The target is a DUF3617 family protein from Vibrionaceae.

Target sequence: MTGLINKSVFTALILTSSHLHADSYDFKSGLWENSSTVEIIEIDAPPEVEKMMRSTFKKRMETETECYKSFASFLELDADQEFECKREIKRISASKVELEESCTGTDLTSKTVGEINLNGKTSTSTSTSEFETTFSDVLIKIKLKVVANGKYIGACN

Starting minibinder sequence: SKLIIILLALVKALDVVIDVILALGFFSSSFAFSLLSKILRALKKLEEEIEEDDLSDEEVEKLVEKEVKEIEGEVKKEIEKKRK

In silico complex, binder last:
Amino acid sequence: MTGLINKSVFTALILTSSHLHADSYDFKSGLWENSSTVEIIEIDAPPEVEKMMRSTFKKRMETETECYKSFASFLELDADQEFECKREIKRISASKVELEESCTGTDLTSKTVGEINLNGKTSTSTSTSEFETTFSDVLIKIKLKVVANGKYIGACN
Amino acid sequence: SKLIIILLALVKALDVVIDVILALGFFSSSFAFSLLSKILRALKKLEEEIEEDDLSDEEVEKLVEKEVKEIEGEVKKEIEKKRK
Repeated sequence: MTGLINKSVFTALILTSSHLHADSYDFKSGLWENSSTVEIIEIDAPPEVEKMMRSTFKKRMETETECYKSFASFLELDADQEFECKREIKRISASKVELEESCTGTDLTSKTVGEINLNGKTSTSTSTSEFETTFSDVLIKIKLKVVANGKYIGACN
Repeated sequence: SKLIIILLALVKALDVVIDVILALGFFSSSFAFSLLSKILRALKKLEEEIEEDDLSDEEVEKLVEKEVKEIEGEVKKEIEKKRK
């Protein structure tokens, strides 16, 4: 009895998981124009260091184009030799994805939490990243906010 | 002073990380922070060199400018590779 129940549940879960993995996103593949804004929302550092950072770091916006063959290529994580990262991606629906990521190295730790909302030919996303390092016995913690908007502008060339 | 020069290099390194995030999006933040980790390691080695060799302020400024320029060049190449 126990073995038959486990087999049936396992088969059903595999088929369900395969079906969920095959679910498409509300995202039109092709050439996209992405506009991103990065803002420092918190600096924890000695006053003279914070002053230098604030005078250098202004709220910035960039617009870039990128060819996406799928939404999955949007989410690719590069491996690094010494910077160990753990990324969790939750598909909330065809229209919403959440991300949590923590990285640890000998000289830097970081954590990112974010989300992306998809609406076919448009997208919006927000994230908060924080990182911490000690440099020359100075503790530096920075919190960044990223807001991005994307739109489909045509086929890739 | 030497500390001020090195702290300016750190601030420029953080500015480069912000540019990486702007160019590649927030899902590439771990890539941006891995570049920052490499830059921090390079700057820490440079700080050790400055202390060991008892360099003048002019020598320190020159070394820091050289290192920052090399880092900026490498980051540009890494962004280009990631886009294509």

Nothing here has been assayed: the structures and all effects on binding are computed predictions.

## Variant 1: F33H

My read on F33H is a predicted gain in affinity. In binder helix 2, Phe33 lies against target Phe83, Ser110, Ser129 and Phe131. Histidine keeps Phe83, shifts toward target Cys103, Thr104, Leu108 and Thr109, and hydrogen-bonds to Ser110. A ring with polar nitrogens seems to suit this partly polar patch. F33H is carried forward.

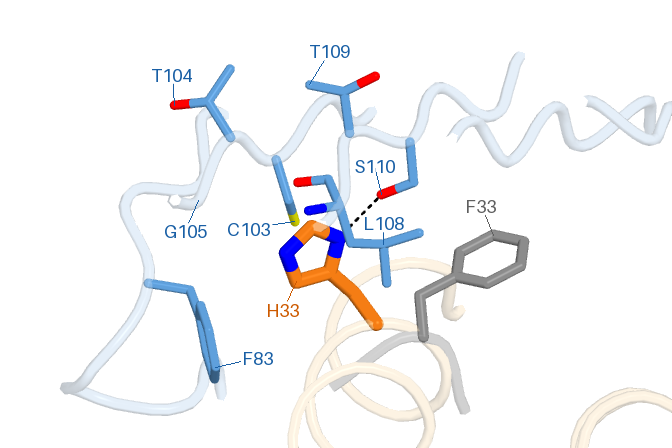
F33H, with the old side chain gray, the new one orange, and target residues including Phe83, Leu108 and Ser110 blue. These views use one predicted model apiece and draw its polar contacts as dashes; the description keeps to bonds found in a majority of the models.

## Variant 2: L7M

The L7M variant is predicted to keep its affinity. Binder Leu7, in helix 1, touches target Val138, and the longer methionine also reaches Val49 and Phe135. The cost of ordering a flexible side chain may cancel the extra contact. The running best keeps Leu7.

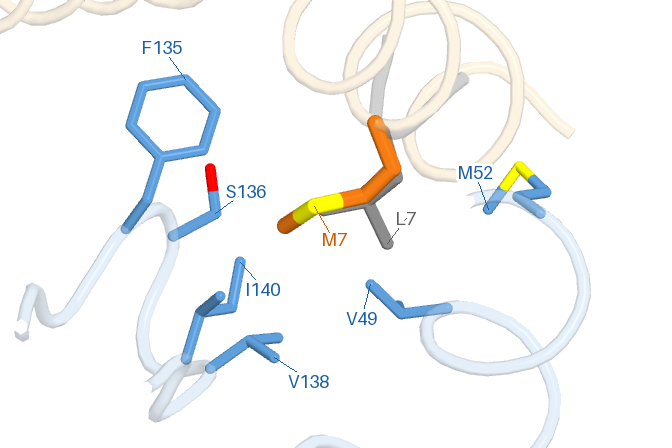
L7M near target Val49, Phe135 and Val138.

## Variant 3: F26H

With F26H, the modelled binding is about the same. Binder Phe26, in the loop after helix 1, rests on target Phe74. Histidine holds that contact and adds a hydrogen bond to the Phe74 backbone, which perhaps only repays the cost of taking a polar ring out of water. The edit is not kept.

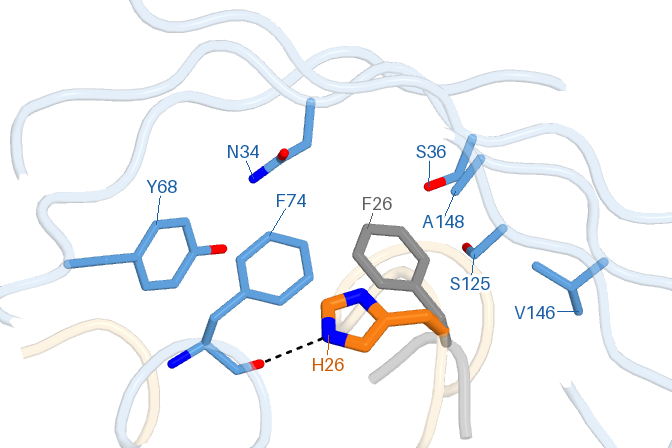
F26H among target Ser36, Tyr68 and Phe74.

## Variant 4: V11L

Against the target, V11L is predicted to perform worse than the running best. Binder Val11, in helix 1, nestles among target Met52, Met53, Thr56 and Phe57. Leucine meets the same residues, but binder Asp15, Ile18 and Ile21 lose target Thr56, Leu144 and Phe131, respectively. The added bulk probably nudges the helix out of place, and Val11 stays.

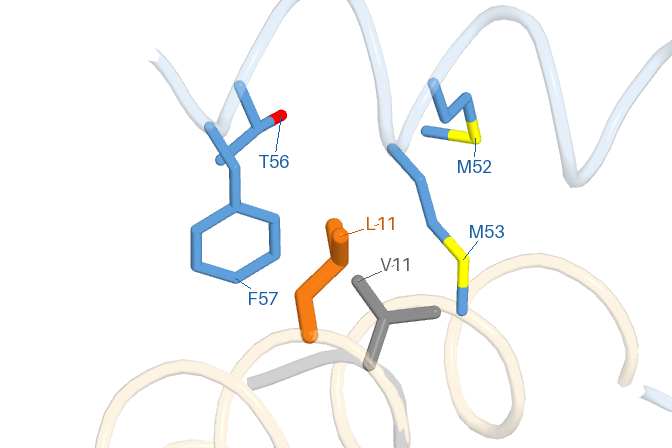
V11L against target Met52, Met53, Thr56 and Phe57.

## Variant 5: I4V, I18S, L40F, L43K

Introduce I4V, I18S, L40F and L43K, and the result is a steep decline in predicted binding. Beforehand, binder Ile4 only grazes the target, Ile18 meets target Val38, Phe57 and Leu144, and binder Leu40 and Leu43 share target Phe135. The variant cannot be placed reliably, so its contacts are unknown. Polar side chains at hydrophobic sites are a plausible cause, but no edit is isolated and none is kept.

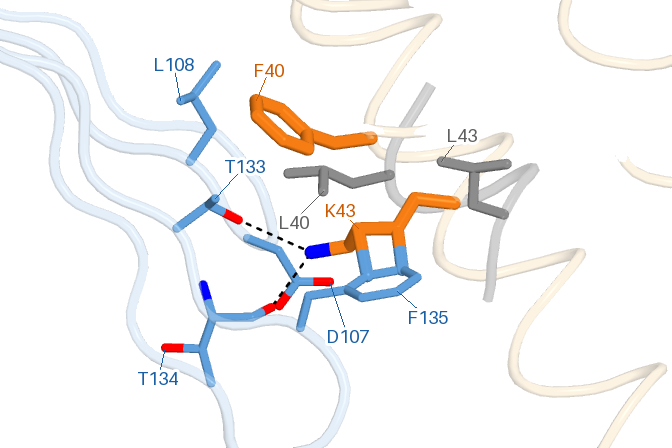
L40F and L43K near target Leu108, Thr133 and Phe135.

## Variant 6: F27Q

After F27Q, the binder is expected to bind tighter. Its loop residue Phe27 contacts target Leu99 and Ile116, whereas Gln27 lies against target Phe74 and makes a backbone hydrogen bond to Arg87. Binder Phe26 also gains target Thr112. A better-seated loop may outweigh the losses, which include the salt bridge from binder Arg41 to target Glu82. F27Q joins the running best.

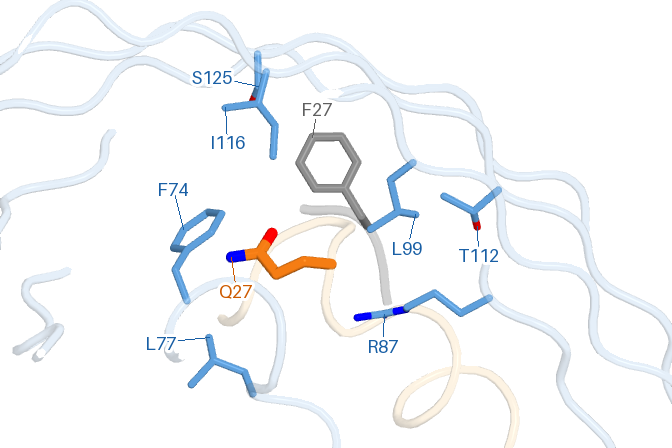
F27Q with target Phe74, Arg87, Leu99 and Ile116.

## Variant 7: S34N

My read on the S34N prediction is probably no real difference. In binder helix 2, Ser34 touches target Phe83, while asparagine touches Glu82 instead. This looks like an even trade between small polar side chains, and the running best is unchanged.

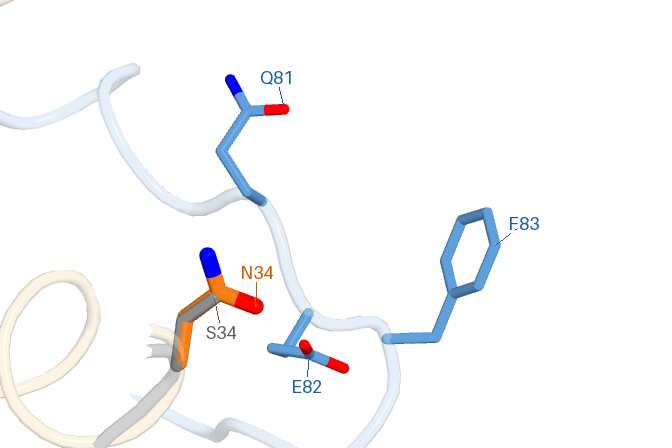
S34N beside target Gln81, Glu82 and Phe83.

## Variant 8: I6L, I18R, F31I, L40P

The variant with I6L, I18R, F31I and L40P loses much of its predicted affinity. No trustworthy bound arrangement emerges. Arginine puts a charge where binder Ile18 met target Val38, Phe57 and Leu144, and proline may distort helix 2 where it met target Leu108 and Phe135. Binder Ile6 also touched Phe135, while binder Phe31 had no consistent partner. Blame cannot be divided among the edits, and all are dropped.

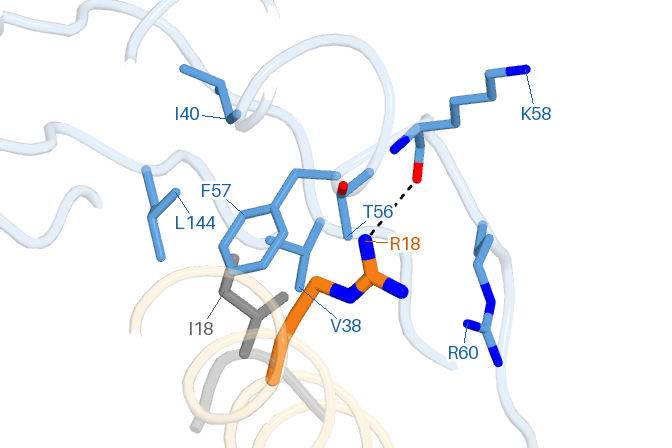
I18R among target Val38, Phe57, Arg60 and Leu144.

## Variant 9: I6A

With I6A, the modelled binding is worse. Binder Ile6, early in helix 1, leans on target Phe135. Alanine still reaches that ring, but its neighbours rearrange: binder Ala9 gains Phe135 and binder Leu10 trades it for target Met53. The smaller side chain probably covers the ring less well. Ile6 stays.

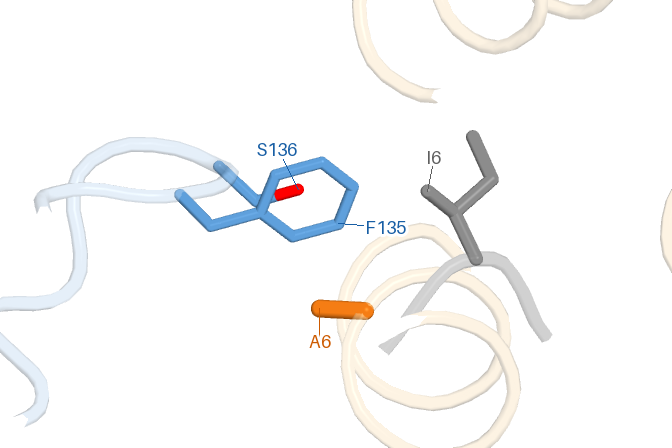
I6A beside target Phe135 and Ser136.

## Variant 10: S34K

Against the target, S34K is predicted to perform on par with the running best. Binder Ser34 touches target Phe83, and lysine finds no lasting partner, which suggests the serine contact is worth little. The edit is not adopted.

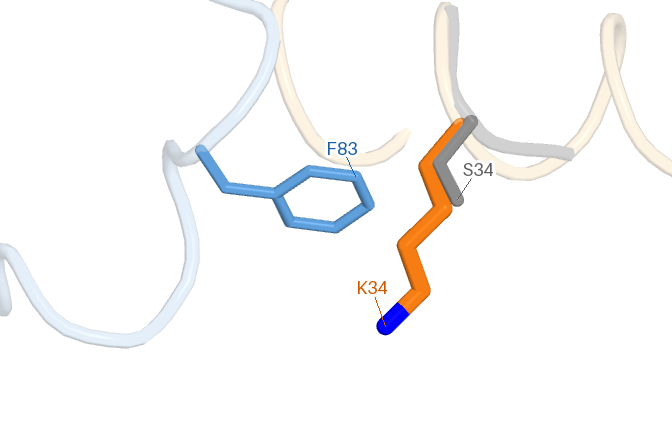
S34K beside target Phe83.

## Variant 11: L8V, I18F, Q27V, K38N

Introduce L8V, I18F, Q27V and K38N, and computed binding falls sharply. Binder Val8 only brushes target Met52, where leucine sat more firmly. Binder Phe18 swaps target Val38 for Ile40, and binder Val27 keeps the backbone bond to target Arg87 but loses Phe74. Binder position 38 has no stable contact either way. Crowding at 18 or a looser loop could be responsible, though neither is isolated. None is kept.

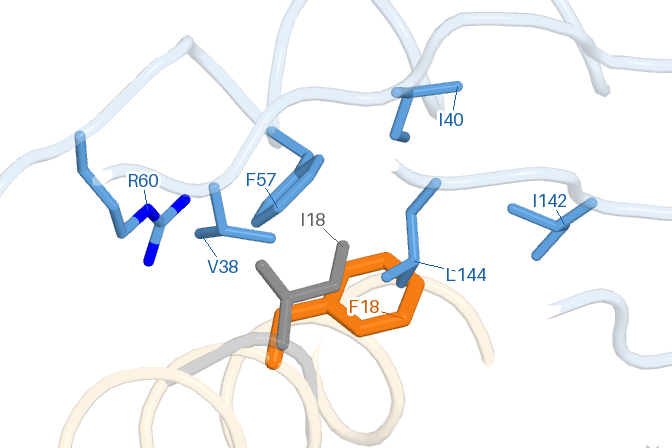
I18F among target Val38, Ile40, Phe57 and Leu144.

## Variant 12: V11F

After V11F, the binder is expected to bind more loosely. The ring reaches target Val49 but gives up Thr56. As with leucine here, binder Asp15 loses target Thr56 and binder Ile18 loses target Leu144. Both larger residues appear to shift helix 1, so the site seems sized for valine, which remains.

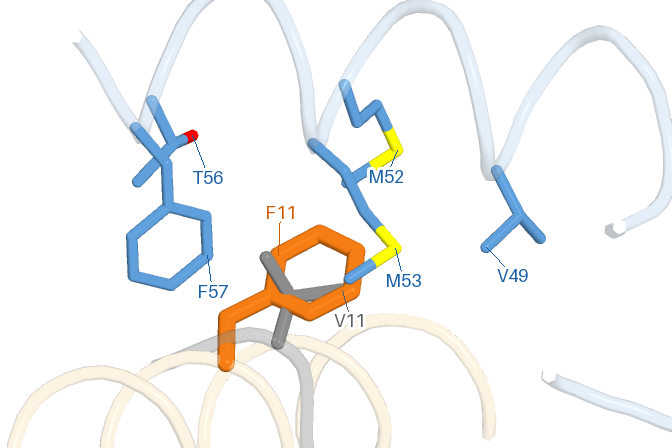
V11F with target Val49, Met52, Met53, Thr56 and Phe57.

## Variant 13: L22Y

My read on L22Y is a predicted loss in affinity. Binder Leu22, late in helix 1, spans target strand residues Ser36 to Val38 and Arg60 to Glu62. Tyrosine keeps these contacts and adds a backbone hydrogen bond to Ser36, so the contacts do not explain the loss. Leu22 is retained.

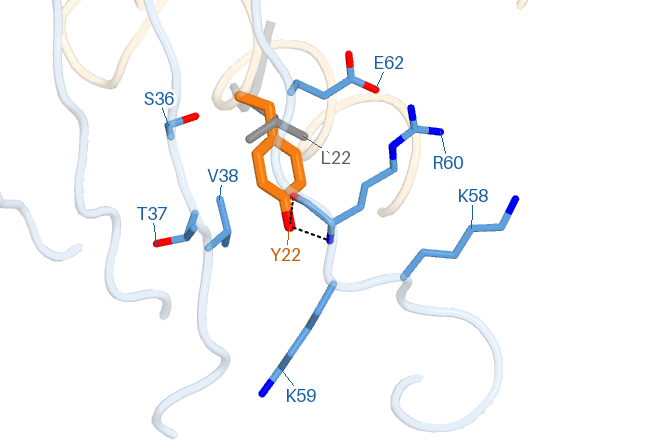
L22Y over target Ser36, Val38, Arg60 and Glu62.

## Variant 14: F31M

The F31M variant loses a great deal of predicted affinity. Neither side chain at this helix 2 position touches the target consistently. Elsewhere, binder Phe26 loses target Gly114 and binder Ser37 gains target Leu108, which hardly accounts for the drop. Phe31 may support the binder's own fold, and it stays.

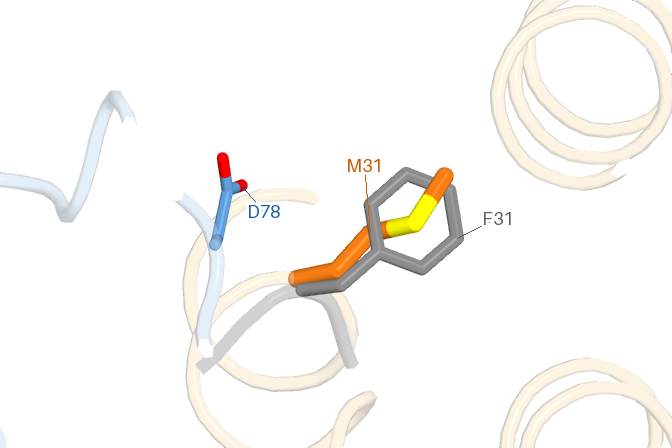
F31M with target Asp78.

## Variant 15: I6D

With I6D, the modelled binding is far worse. Aspartate still touches target Phe135 and adds a hydrogen bond to Ser136, while binder Asp15 and Ile18 lose target Thr56 and Leu144. A charge against an aromatic face probably costs more than the bond returns. Together with I6A, this points to a need for hydrophobic bulk, and the edit is discarded.

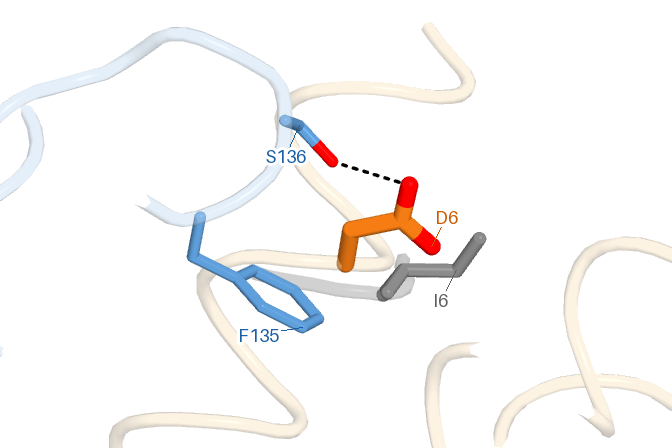
I6D beside target Phe135 and Ser136.

## Variant 16: L8S, A23K, S34K, K84Q

The variant with L8S, A23K, S34K and K84Q is predicted to perform better than the running best. In helix 1, binder Ala23 scarcely reached target Glu64, while lysine lies along Glu62 and Glu64. Binder Lys34 keeps target Phe83 and forms a salt bridge with Asp80. Binder Ser8 has only slight contact left with target Met52, and the binder's terminal residue has no steady partner before or after.

Positive charge near acidic target residues may explain the gain. However, S34K alone made no difference, and no single edit can take the credit. All are carried forward.

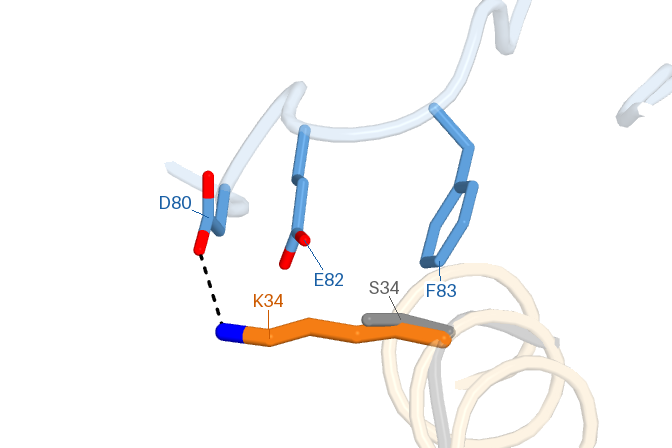
S34K with target Asp80, Glu82 and Phe83.

## Variant 17: L43E

Introduce L43E, and what follows is a large decline in predicted binding. Binder Leu43, in helix 2, rests against target Phe135. Glutamate stays there, probably leaving a carboxylate poorly solvated against the ring. In helix 1, binder Leu10 and Ile18 also lose target Ile140 and Ile142. The running best keeps Leu43.

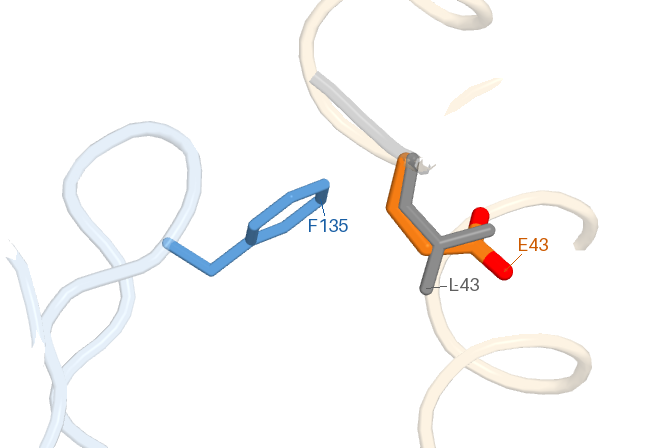
L43E against target Phe135.

## Variant 18: F26H, Q27K, S30N, L40R

After F26H, Q27K, S30N and L40R, the binder is expected to bind far more loosely. Binder residue 26 leaves target Leu99, Thr112, Gly114, Ile116 and Ser127 for Phe74. Binder Lys27 exchanges hydrogen bonds with target Phe74 and Arg87 for a salt bridge to Glu66, while binder Asn30 keeps the serine's contacts. Binder Arg40 gains hydrogen bonds and a salt bridge to target Asp107 but loses Leu108. The new polar pairings apparently cannot replace what is lost, though the edits cannot be judged separately. None is kept.

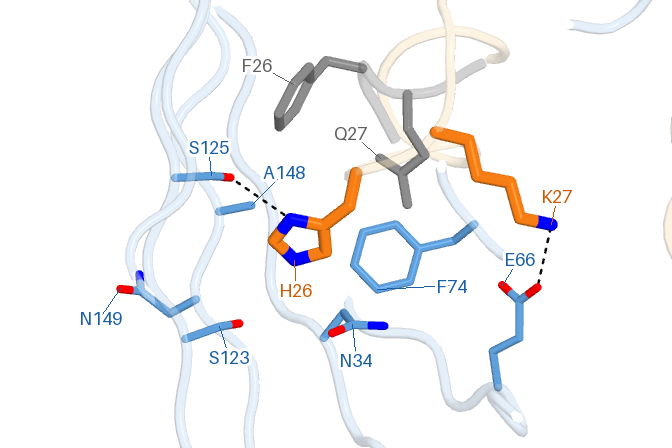
F26H and Q27K near target Glu66 and Phe74, with the old binder laid onto the new pose.

## The final design

The overall best is variant 16, carrying L8S, A23K, F27Q, F33H, S34K and K84Q. It is predicted to bind far better than the starting design, and its interface is modelled with confidence.

Final sequence: SKLIIILSALVKALDVVIDVILKLGFQSSSFAHKLLSKILRALKKLEEEIEEDDLSDEEVEKLVEKEVKEIEGEVKKEIEKKRQ

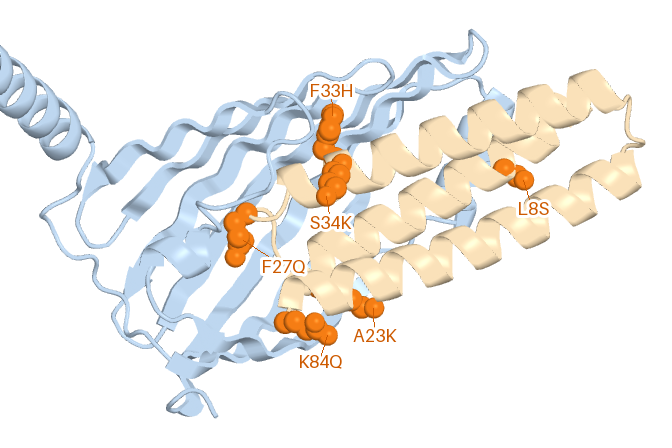
The whole final complex, with the target pale blue, the binder pale orange, and side chains that differ from the start as orange spheres.

## What this target wants

The predictions favor a closely fitted hydrophobic face on helix 1. Binder position 11 does best with a compact valine against target Met52, Met53, Thr56 and Phe57, and position 22 prefers leucine to tyrosine. Binder Ile18 sits centrally and looks important, although it was only changed alongside other residues. Around target Phe135, the models favor sizeable hydrophobic side chains at binder positions 6 and 43, with binder Leu10 and Leu40 extending that surface.

In the loop and early helix 2, the predictions favor selected polar residues: binder Gln27 by target Phe74 and Arg87, and binder His33 bonded to target Ser110. Complementary charges complete the modelled interface, with binder Asp15 and Asp19 at target Arg60, and binder Lys23 and Lys34 by target Glu62, Glu64 and Asp80. The lysines are supported only as part of a combined change.

The predictions argue against extra bulk at binder position 11, a small residue at 6, acidic residues against target Phe135, and replacing binder Phe31 just because it lacks a steady target contact. An added hydrogen bond or salt bridge does not by itself mean tighter predicted binding.